Shaping a minibinder against an AAA+ protein from Indibacter alkaliphilus

The target is an AAA+ superfamily protein from Indibacter alkaliphilus, possibly just one domain of it. Its site combines a strand available for backbone pairing with a neighboring helix and loops, presenting aromatic, aliphatic and charged side chains.

Target sequence: MKIHFARGAVFENLILTEILKNELNQGQKPNVYYWRDNHQNVVDIIQEKNSKLIAYEIKSSETYHLDFLKGLKYIKKLAPDTTLKLIYAGELYQEREGIQIRNWKNLE

The starting 94-residue minibinder: NKIAAYELEVEPANGQSVTFSVTLKDKKGKKYFEQEVEPSKNLSDDFLKFVNKVEKKFKKIIKKANKKDDFDDVDKLSDDLTKAFLKGLKEINQ

Predicted complex (target, then binder):
Amino acid sequence: MKIHFARGAVFENLILTEILKNELNQGQKPNVYYWRDNHQNVVDIIQEKNSKLIAYEIKSSETYHLDFLKGLKYIKKLAPDTTLKLIYAGELYQEREGIQIRNWKNLE
Amino acid sequence: NKIAAYELEVEPANGQSVTFSVTLKDKKGKKYFEQEVEPSKNLSDDFLKFVNKVEKKFKKIIKKANKKDDFDDVDKLSDDLTKAFLKGLKEINQ
């Protein structure tokens, strides 16, 4: 299977939509931001909730790779109280190095 | 000439996100740092307050970096800007 930017953008929008829907269903104002930095490896989405941050790295791959955690580790270094989530298309459900690894159908 | 300037761009999006771009340029318009932020909120007073807070912090960080003539300052600049953005985001509703 060939993975290219168009598939990744659709997958990211799917995850963003699910996050926004979950916040609206809870009666919350969604403070969700897409982060892009062309100098550092940063995460794809950052959310503020109750003065806390949730950082999401999103990969459309079904195969987990350790390099997926790089941006989340950078955020952990700069803002240690941030909740860190890797969202991808595979089936691992676990926590590694303080990072929650989740399938896109189960963001919790 | 090492005096830096920056450029903030806010791009409208659908109701799910709002693009917020930060581009840093010297006085002659040459880019030497570029950062892009895409907030999900519409352009509200809270969002403009957030943008203004981050802008003030970026100006201070850039002014400090201009006192040094070192590429190591570029990496520290990026870290300091990221920290300032994250702190501003945590305080967006305060």

The binder lays its third strand along the target's Val32 to Arg36, while its second helix covers the target's Trp35, Leu53 and Leu78. Each mutant is built on the current lead, initially this starting design, and compared with it. Every structure, and every gain, loss or tie, is a computational estimate rather than a measurement.

Binder Glu38 pairs backbone to backbone with target Tyr34. Is Glu38Asp a predicted gain, loss or neutral change? A loss. The mutant cannot be placed reliably on the target, so there are no new contacts to read. Aspartate keeps the charge but is shorter and less suited to strands, which may weaken the pairing.

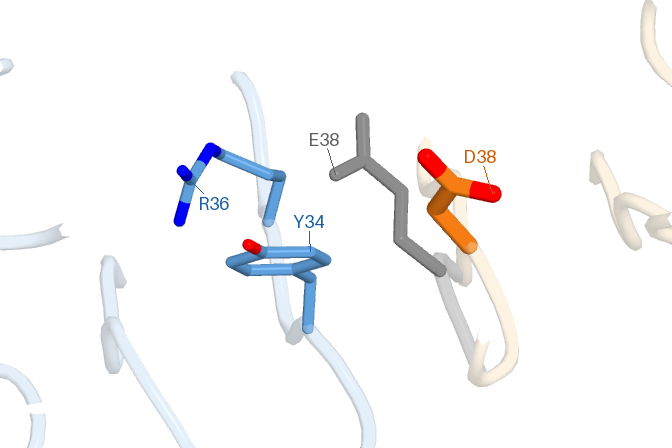
Glu38Asp near target Tyr34 and Arg36, with the old side chain gray, the new one orange and target residues blue. Only one of the repeated predictions is pictured each time, with dashes for its possible hydrogen bonds; the text follows the consensus of the predictions, so the two can differ.

Further along that strand, Glu34 touches and hydrogen-bonds to target Asn38. Any predicted binding penalty from Glu34Ile? None; it is a bonus, and this becomes the current lead. Ile34 makes a backbone-to-backbone hydrogen bond with target Asn38, and binder Phe33 gains contacts with target Arg36 to Asn38, though binder Leu89 loses some of its own. Branched isoleucine favors strands and may help extend the pairing.

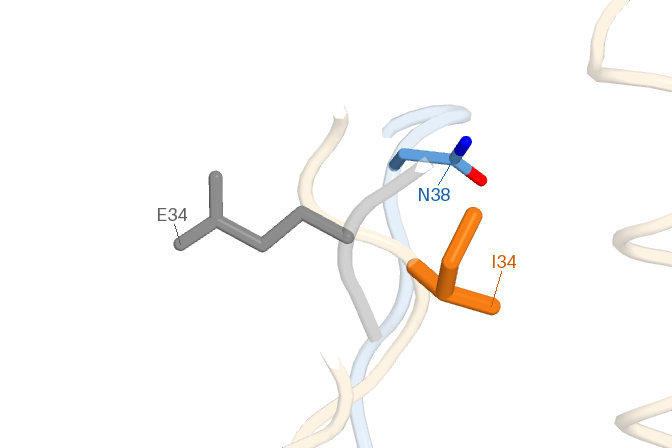
Glu34Ile beside target Asn38, with the old binder laid onto the new pose.

Next comes Phe33Gln + Glu36Tyr + Glu38Met + Lys90Tyr. Phe33 lies against target Arg36 to Asn38, the glutamates pair with the target strand, and Glu36 and Lys90 form salt bridges with target Arg36 and Asp81, respectively. Is the set likely to improve, impair or maintain binding? It likely impairs it severely. No dependable pose emerges. Removing both salt bridges and an aromatic ring is a plausible cause, but the blame cannot be divided.

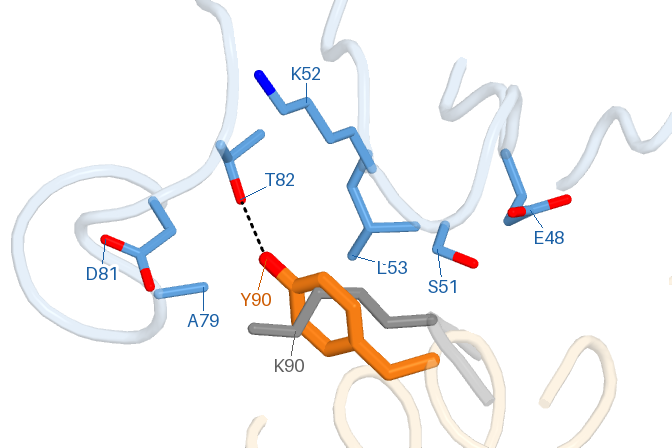
Lys90Tyr amid target residues including Glu48, Ser51, Leu53 and Asp81.

Binder Gln35 hydrogen-bonds to target Trp35 and rests against target Asp37. Does Gln35Met impair predicted binding? No, it improves it, and the lead now carries Met35. The methionine only grazes target Trp35, Arg36 and Asp37, so contacts explain little. A flexible, nonpolar chain may simply suit the tryptophan's surroundings better than an amide.

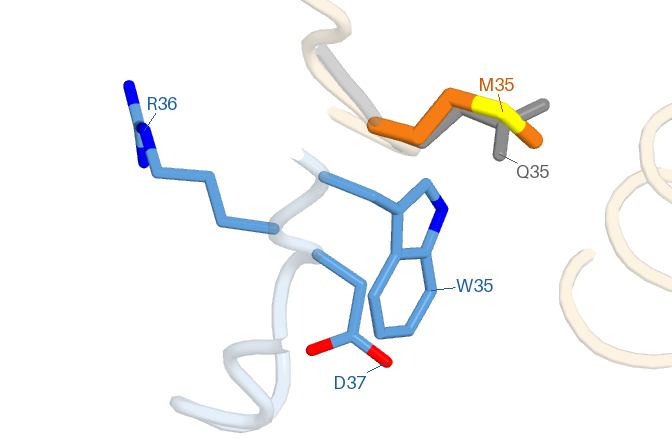
Gln35Met beside target Trp35, Arg36 and Asp37.

Now take Ile34Asp + Thr82Lys + Lys83Phe + Lys90Met. Ile34 pairs with target Asn38, Thr82 sits against target Trp35 and Leu78, Lys83 also meets that leucine, and Lys90 touches target Ser51 and Leu53. Gain, loss or neutral in the prediction? A large loss. Asp34 keeps the pairing and Lys82 finds a salt bridge with target Asp37, but Phe83 hardly reaches target Leu78 and binder Phe33 loses its contacts. Putting a charge at 82, in a hydrophobic patch, is one suspect among several.

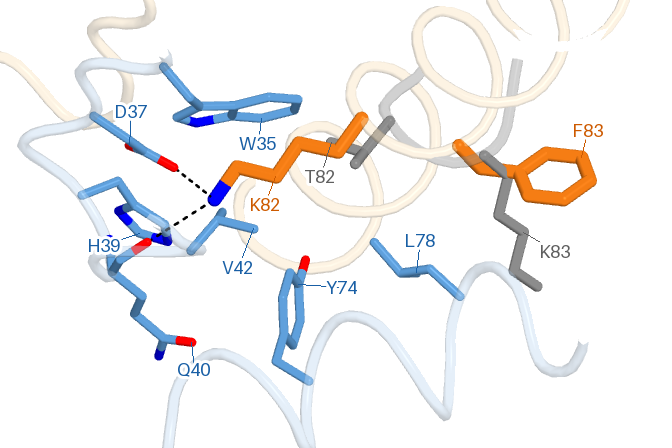
Thr82Lys and Lys83Phe near target Trp35, Asp37, Val42, Tyr74 and Leu78.

In Ala5Ser + Asn14Ser + Phe33Tyr + Pro39Phe, the first two positions have no lasting target contact, Phe33 lies along target Arg36 to Asn38, and Pro39 touches target Tyr33. Any predicted penalty? None; binding is expected to improve, and all four join the current lead. Phe39 meets target Tyr33, Tyr33 of the binder keeps a backbone hydrogen bond to target Asn38, and Met35 settles against target Trp35. Binder Ile34 and Ser40 lose their backbone pairing. Replacing a strand proline with an aromatic ring is an appealing explanation, but it is not tested alone.

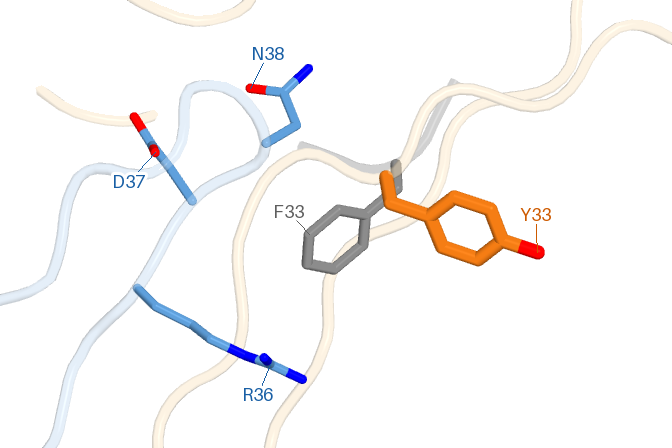
Phe33Tyr beside target Arg36, Asp37 and Asn38.

With Met35 now against target Trp35, would the reversion Met35Gln improve, impair or maintain binding? It likely impairs it, by a wide margin. Glutamine still touches the tryptophan, but binder Leu43 and Phe47 lose target Tyr33, and binder Leu86 loses target Ala79. Methionine is favored in both directions, suggesting that a nonpolar residue here helps seat the surrounding interface.

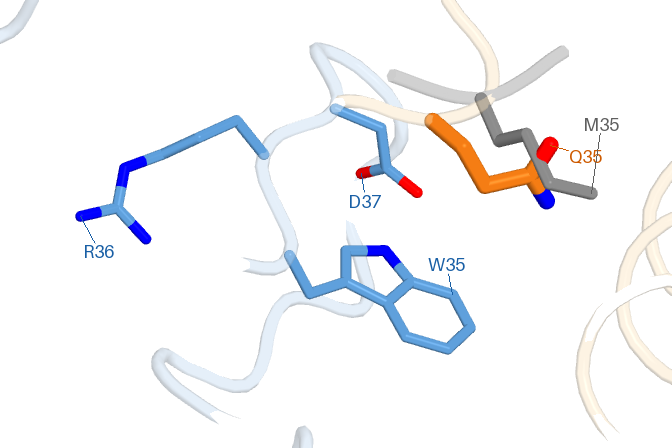
Met35Gln near target Trp35, Arg36 and Asp37.

Consider Val37Met + Glu38Asp + Leu43Ile + Lys90Arg. Val37 touches target Tyr33 and Trp35, Glu38 meets target Phe5 and pairs with Tyr34, Leu43 reaches target Lys29 and Tyr33, and Lys90 bridges to target Asp81. Does this impair modelled binding? Yes, so the lead stands. Met37 trades target Trp35 for Tyr34, Asp38 loses the pairing, Ile43 loses steady contact, and Arg90 lies along target Ser51 to Leu53 without the bridge. Asp38 is unfavorable alone, but any of the four could contribute.

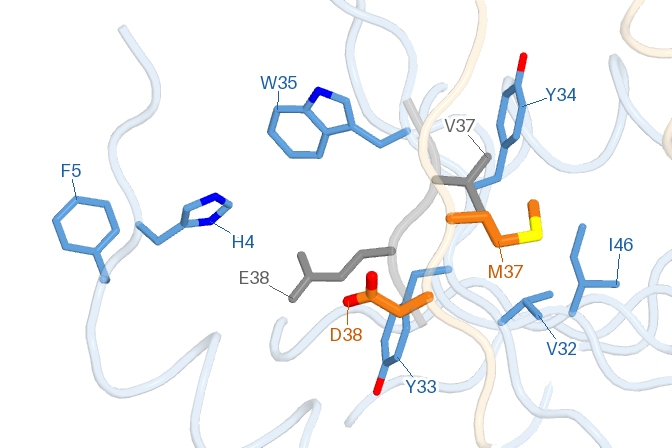
Glu38Asp and Val37Met near target Phe5 and the strand from Val32 to Trp35.

Phe47, in the binder's first helix, rests against target Tyr33. How should Phe47Val be labelled: predicted gain, loss or neutral? Loss. Valine makes no steady target contact, and the pose shifts, breaking binder Glu36's pairing with target Arg36. The large ring probably helps hold the binder in position around the tyrosine.

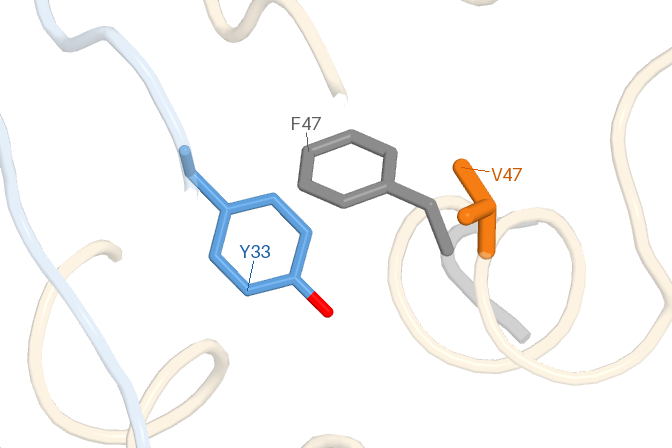
Phe47Val beside target Tyr33.

Ile34His + Val37Met + Phe47Gln + Asp79Ile alters both strand and helices. Ile34 skims target Arg36 to Asn38, Val37 and Phe47 contact target Tyr33, and Asp79 hydrogen-bonds to target Tyr74 and bridges to Lys77. Any computed penalty? Yes, a heavy one. The first three replacements make no lasting contact, and Ile79 only brushes target Tyr74 and Leu78. The binder moves, losing the backbone pairing of Glu36 and Glu38. Giving up hydrophobic and polar anchors together probably leaves too little to position it.

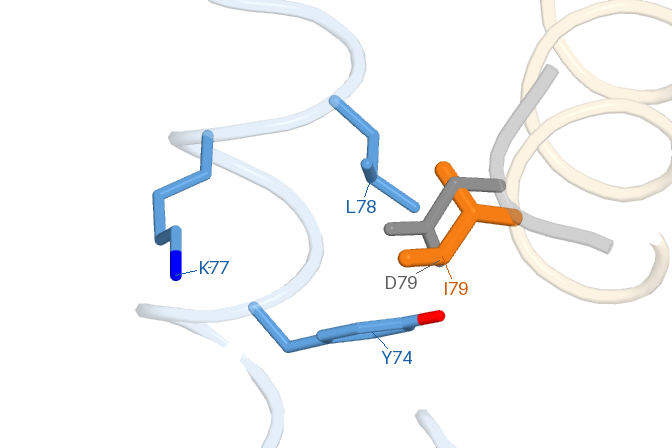
Asp79Ile near target Tyr74, Lys77 and Leu78.

Binder Tyr33 makes a backbone hydrogen bond to target Asn38. Should Tyr33Phe improve, impair or maintain binding? It likely maintains it, and the lead keeps tyrosine. Phenylalanine preserves the bond and regains contact with target Arg36 to Asn38. The hydroxyl seems dispensable, so the earlier four-substitution gain probably comes from the other changes.

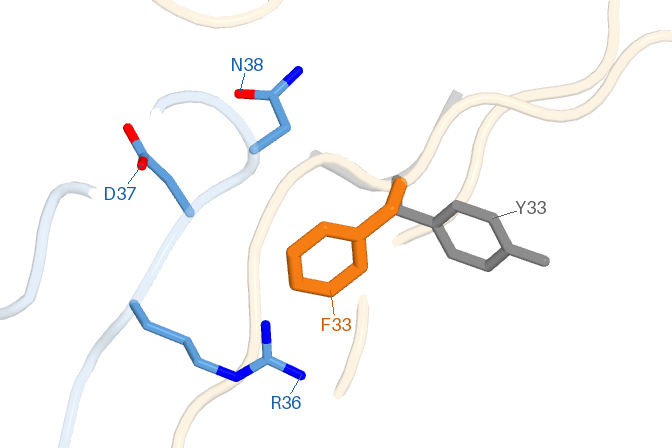
Tyr33Phe beside target Arg36, Asp37 and Asn38.

Gly15 sits in a binder loop with no persistent target contact. Does Gly15Ser impair binding in the model? Yes, it does. Serine makes no steady contact either, so the interface offers no explanation. The loop may need a backbone shape that glycine adopts more easily.

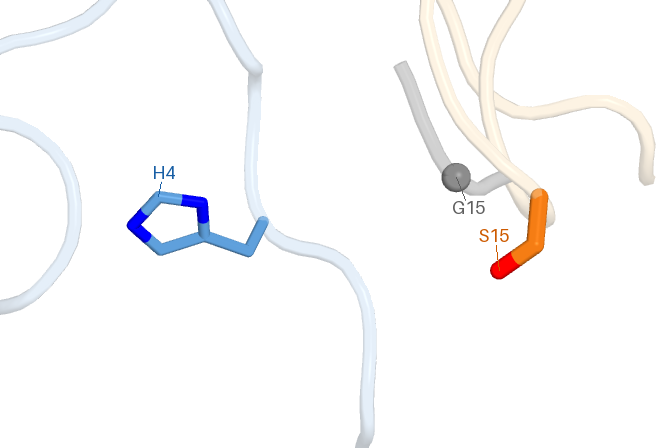
Gly15Ser with target His4.

Binder Lys90 lies against target Leu53 and forms a salt bridge with target Asp81. Is Lys90His computed to be a gain, a loss or neutral? A large loss. Histidine keeps the leucine contact and hydrogen-bonds to the backbone of target Ser51, but the bridge disappears, as do the contacts of binder Met35, Leu43 and Phe47 with the target's aromatic rings. Lysine's combination of a slender chain and a charged tip appears to fit this spot.

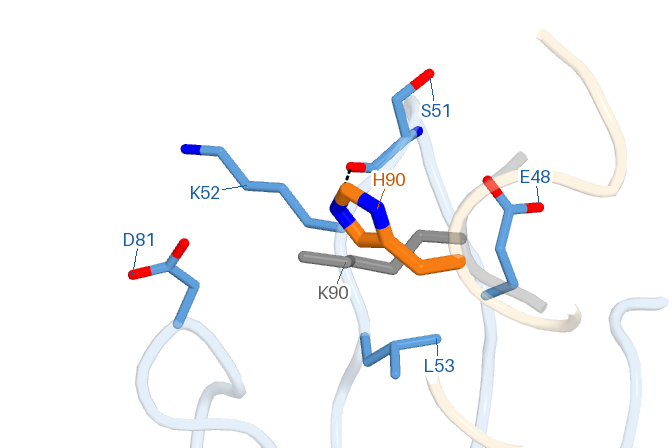
Lys90His near target Ser51, Leu53 and Asp81.

For Gln16Glu + Glu38Thr + Ser40Thr + Ser78Asn, Gln16 and Ser40 begin without steady contacts, Glu38 meets target Phe5 and Tyr34, and Ser78 grazes target Asn38, His39 and Tyr74. Is a binding penalty predicted? Yes, there is one. Thr38 keeps its backbone pairing but loses target Phe5, Thr40 pairs with target Val32, and Asn78 hydrogen-bonds to target His39. Meanwhile binder Val37, Leu43 and Phe47 all leave target Tyr33. The added hydrogen bonds apparently cannot repay that lost packing.

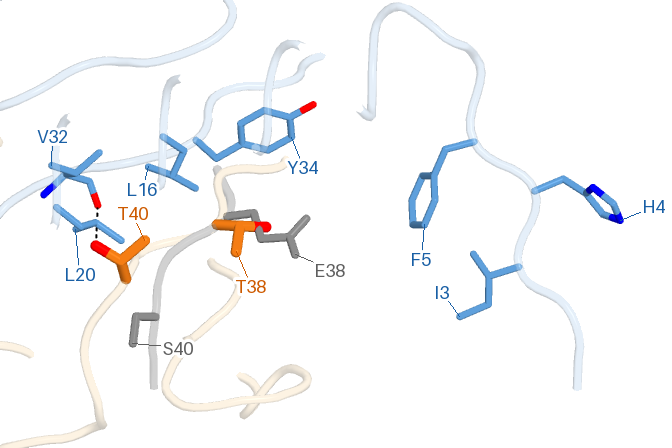
Glu38Thr and Ser40Thr near target Phe5, Val32 and Tyr34.

Binder Leu86 nestles among target Leu53, Ile75 and Ala79. Is Leu86Ile expected to improve, impair or maintain binding? It likely impairs it. Of those three partners, isoleucine retains only Ala79. It has leucine's size but branches nearer the backbone, which probably limits its reach into the patch.

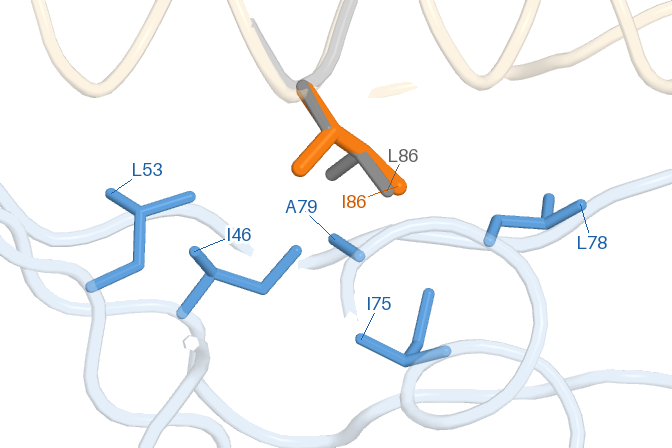
Leu86Ile among target Ile46, Leu53, Ile75, Leu78 and Ala79.

Glu38Gln + Ser40Leu + Ser78Ala + Lys90Tyr replaces two serines with little target contact, along with the residues that pair with target Tyr34 and bridge to target Asp81. Does it impair predicted binding? Yes, badly. The pose shifts: Gln38 loses the pairing, Leu40 reaches target Leu20, Ala78 brushes target Tyr74, and Tyr90 lies along target Ser51 to Leu53 with no bridge. The changes at 38 and 90 are plausible causes, since both positions are sensitive alone.

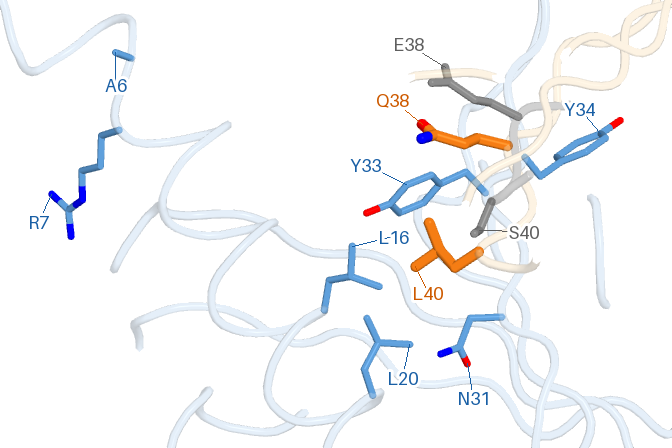
Glu38Gln and Ser40Leu near target Leu16, Leu20, Tyr33 and Tyr34.

Binder Ser78 makes only glancing contact with target Asn38, His39 and Tyr74. Does Ser78Phe count as a predicted gain, loss or neutral change? A loss. The ring does settle against target Asn38 and His39, but the binder shifts, and its Leu43 and Phe47 come off target Tyr33. Bulk at this polar edge may lever the binder away from more useful contacts.

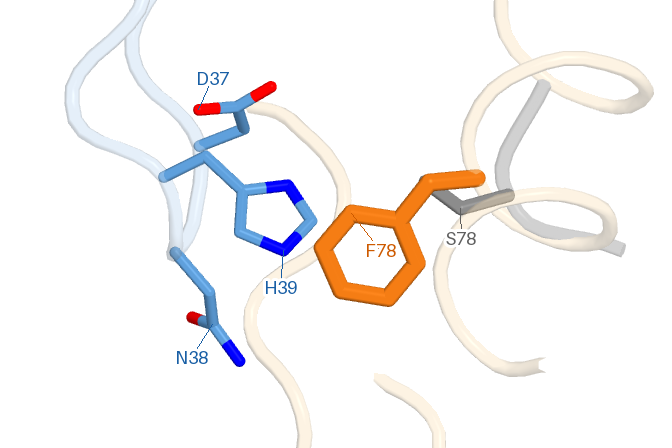
Ser78Phe beside target Asp37, Asn38 and His39.

Back at Leu86, with its target partners Leu53, Ile75 and Ala79, any predicted penalty from Leu86Met? None, and no bonus either, so leucine stays. Methionine keeps target Leu53 and Ala79 and exchanges Ile75 for Trp35 and Ile46. Its unbranched chain seems able to fill the patch in a different, comparable way.

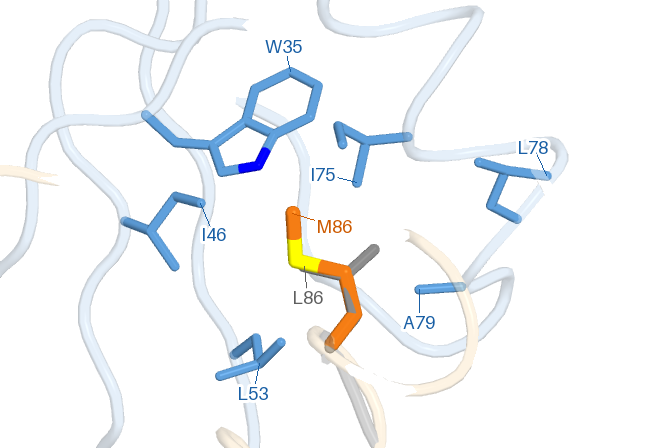
Leu86Met among target Trp35, Ile46, Leu53, Ile75, Leu78 and Ala79.

The best design overall carries Ala5Ser + Asn14Ser + Phe33Tyr + Glu34Ile + Gln35Met + Pro39Phe. It has a confidently modelled interface and is predicted to bind far better than the start.

Final sequence: NKIASYELEVEPASGQSVTFSVTLKDKKGKKYYIMEVEFSKNLSDDFLKFVNKVEKKFKKIIKKANKKDDFDDVDKLSDDLTKAFLKGLKEINQ

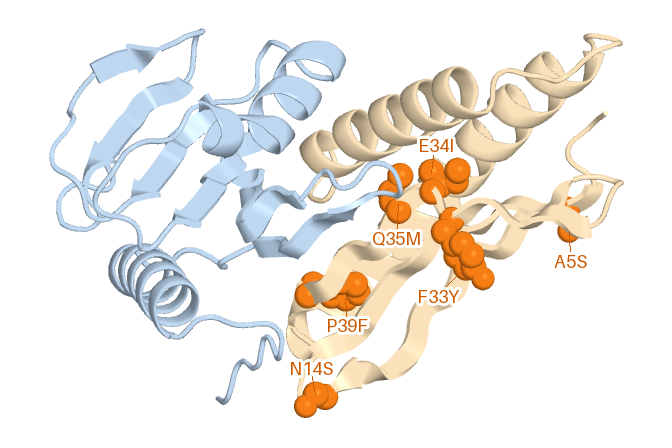
The final complex, with the target pale blue, the binder pale orange and side chains that differ from the start as orange spheres.

The predictions favor a binder that pairs with the target's strand and surrounds its two aromatic side chains, Tyr33 and Trp35, with nonpolar residues. Binder Glu36 and Glu38 supply the pairing with target Arg36 and Tyr34. Val37, Phe39, Leu43, Phe47 and Leu89 gather around the target's tyrosine, while Met35, Val37, Thr82 and Phe85 cover its tryptophan. Methionine at 35 and the large ring at 47 have direct support from single substitutions. Position 34 favors isoleucine over glutamate, 33 accepts tyrosine or phenylalanine, and 86 takes leucine or methionine.

Around that core, the favored design matches charges: binder Glu36 with target Arg36, Asp46 with target Lys29, Asp79 with target Lys77, and Lys90 with target Asp81, though of these only Lys90 is tested alone. The predictions argue against glutamine at 35, aspartate at 38, valine at 47, a bulky ring at 78, isoleucine at 86, histidine at 90 and serine in place of Gly15. They also suggest that a new contact at the edge is a poor trade when it pulls the binder off the target's Tyr33.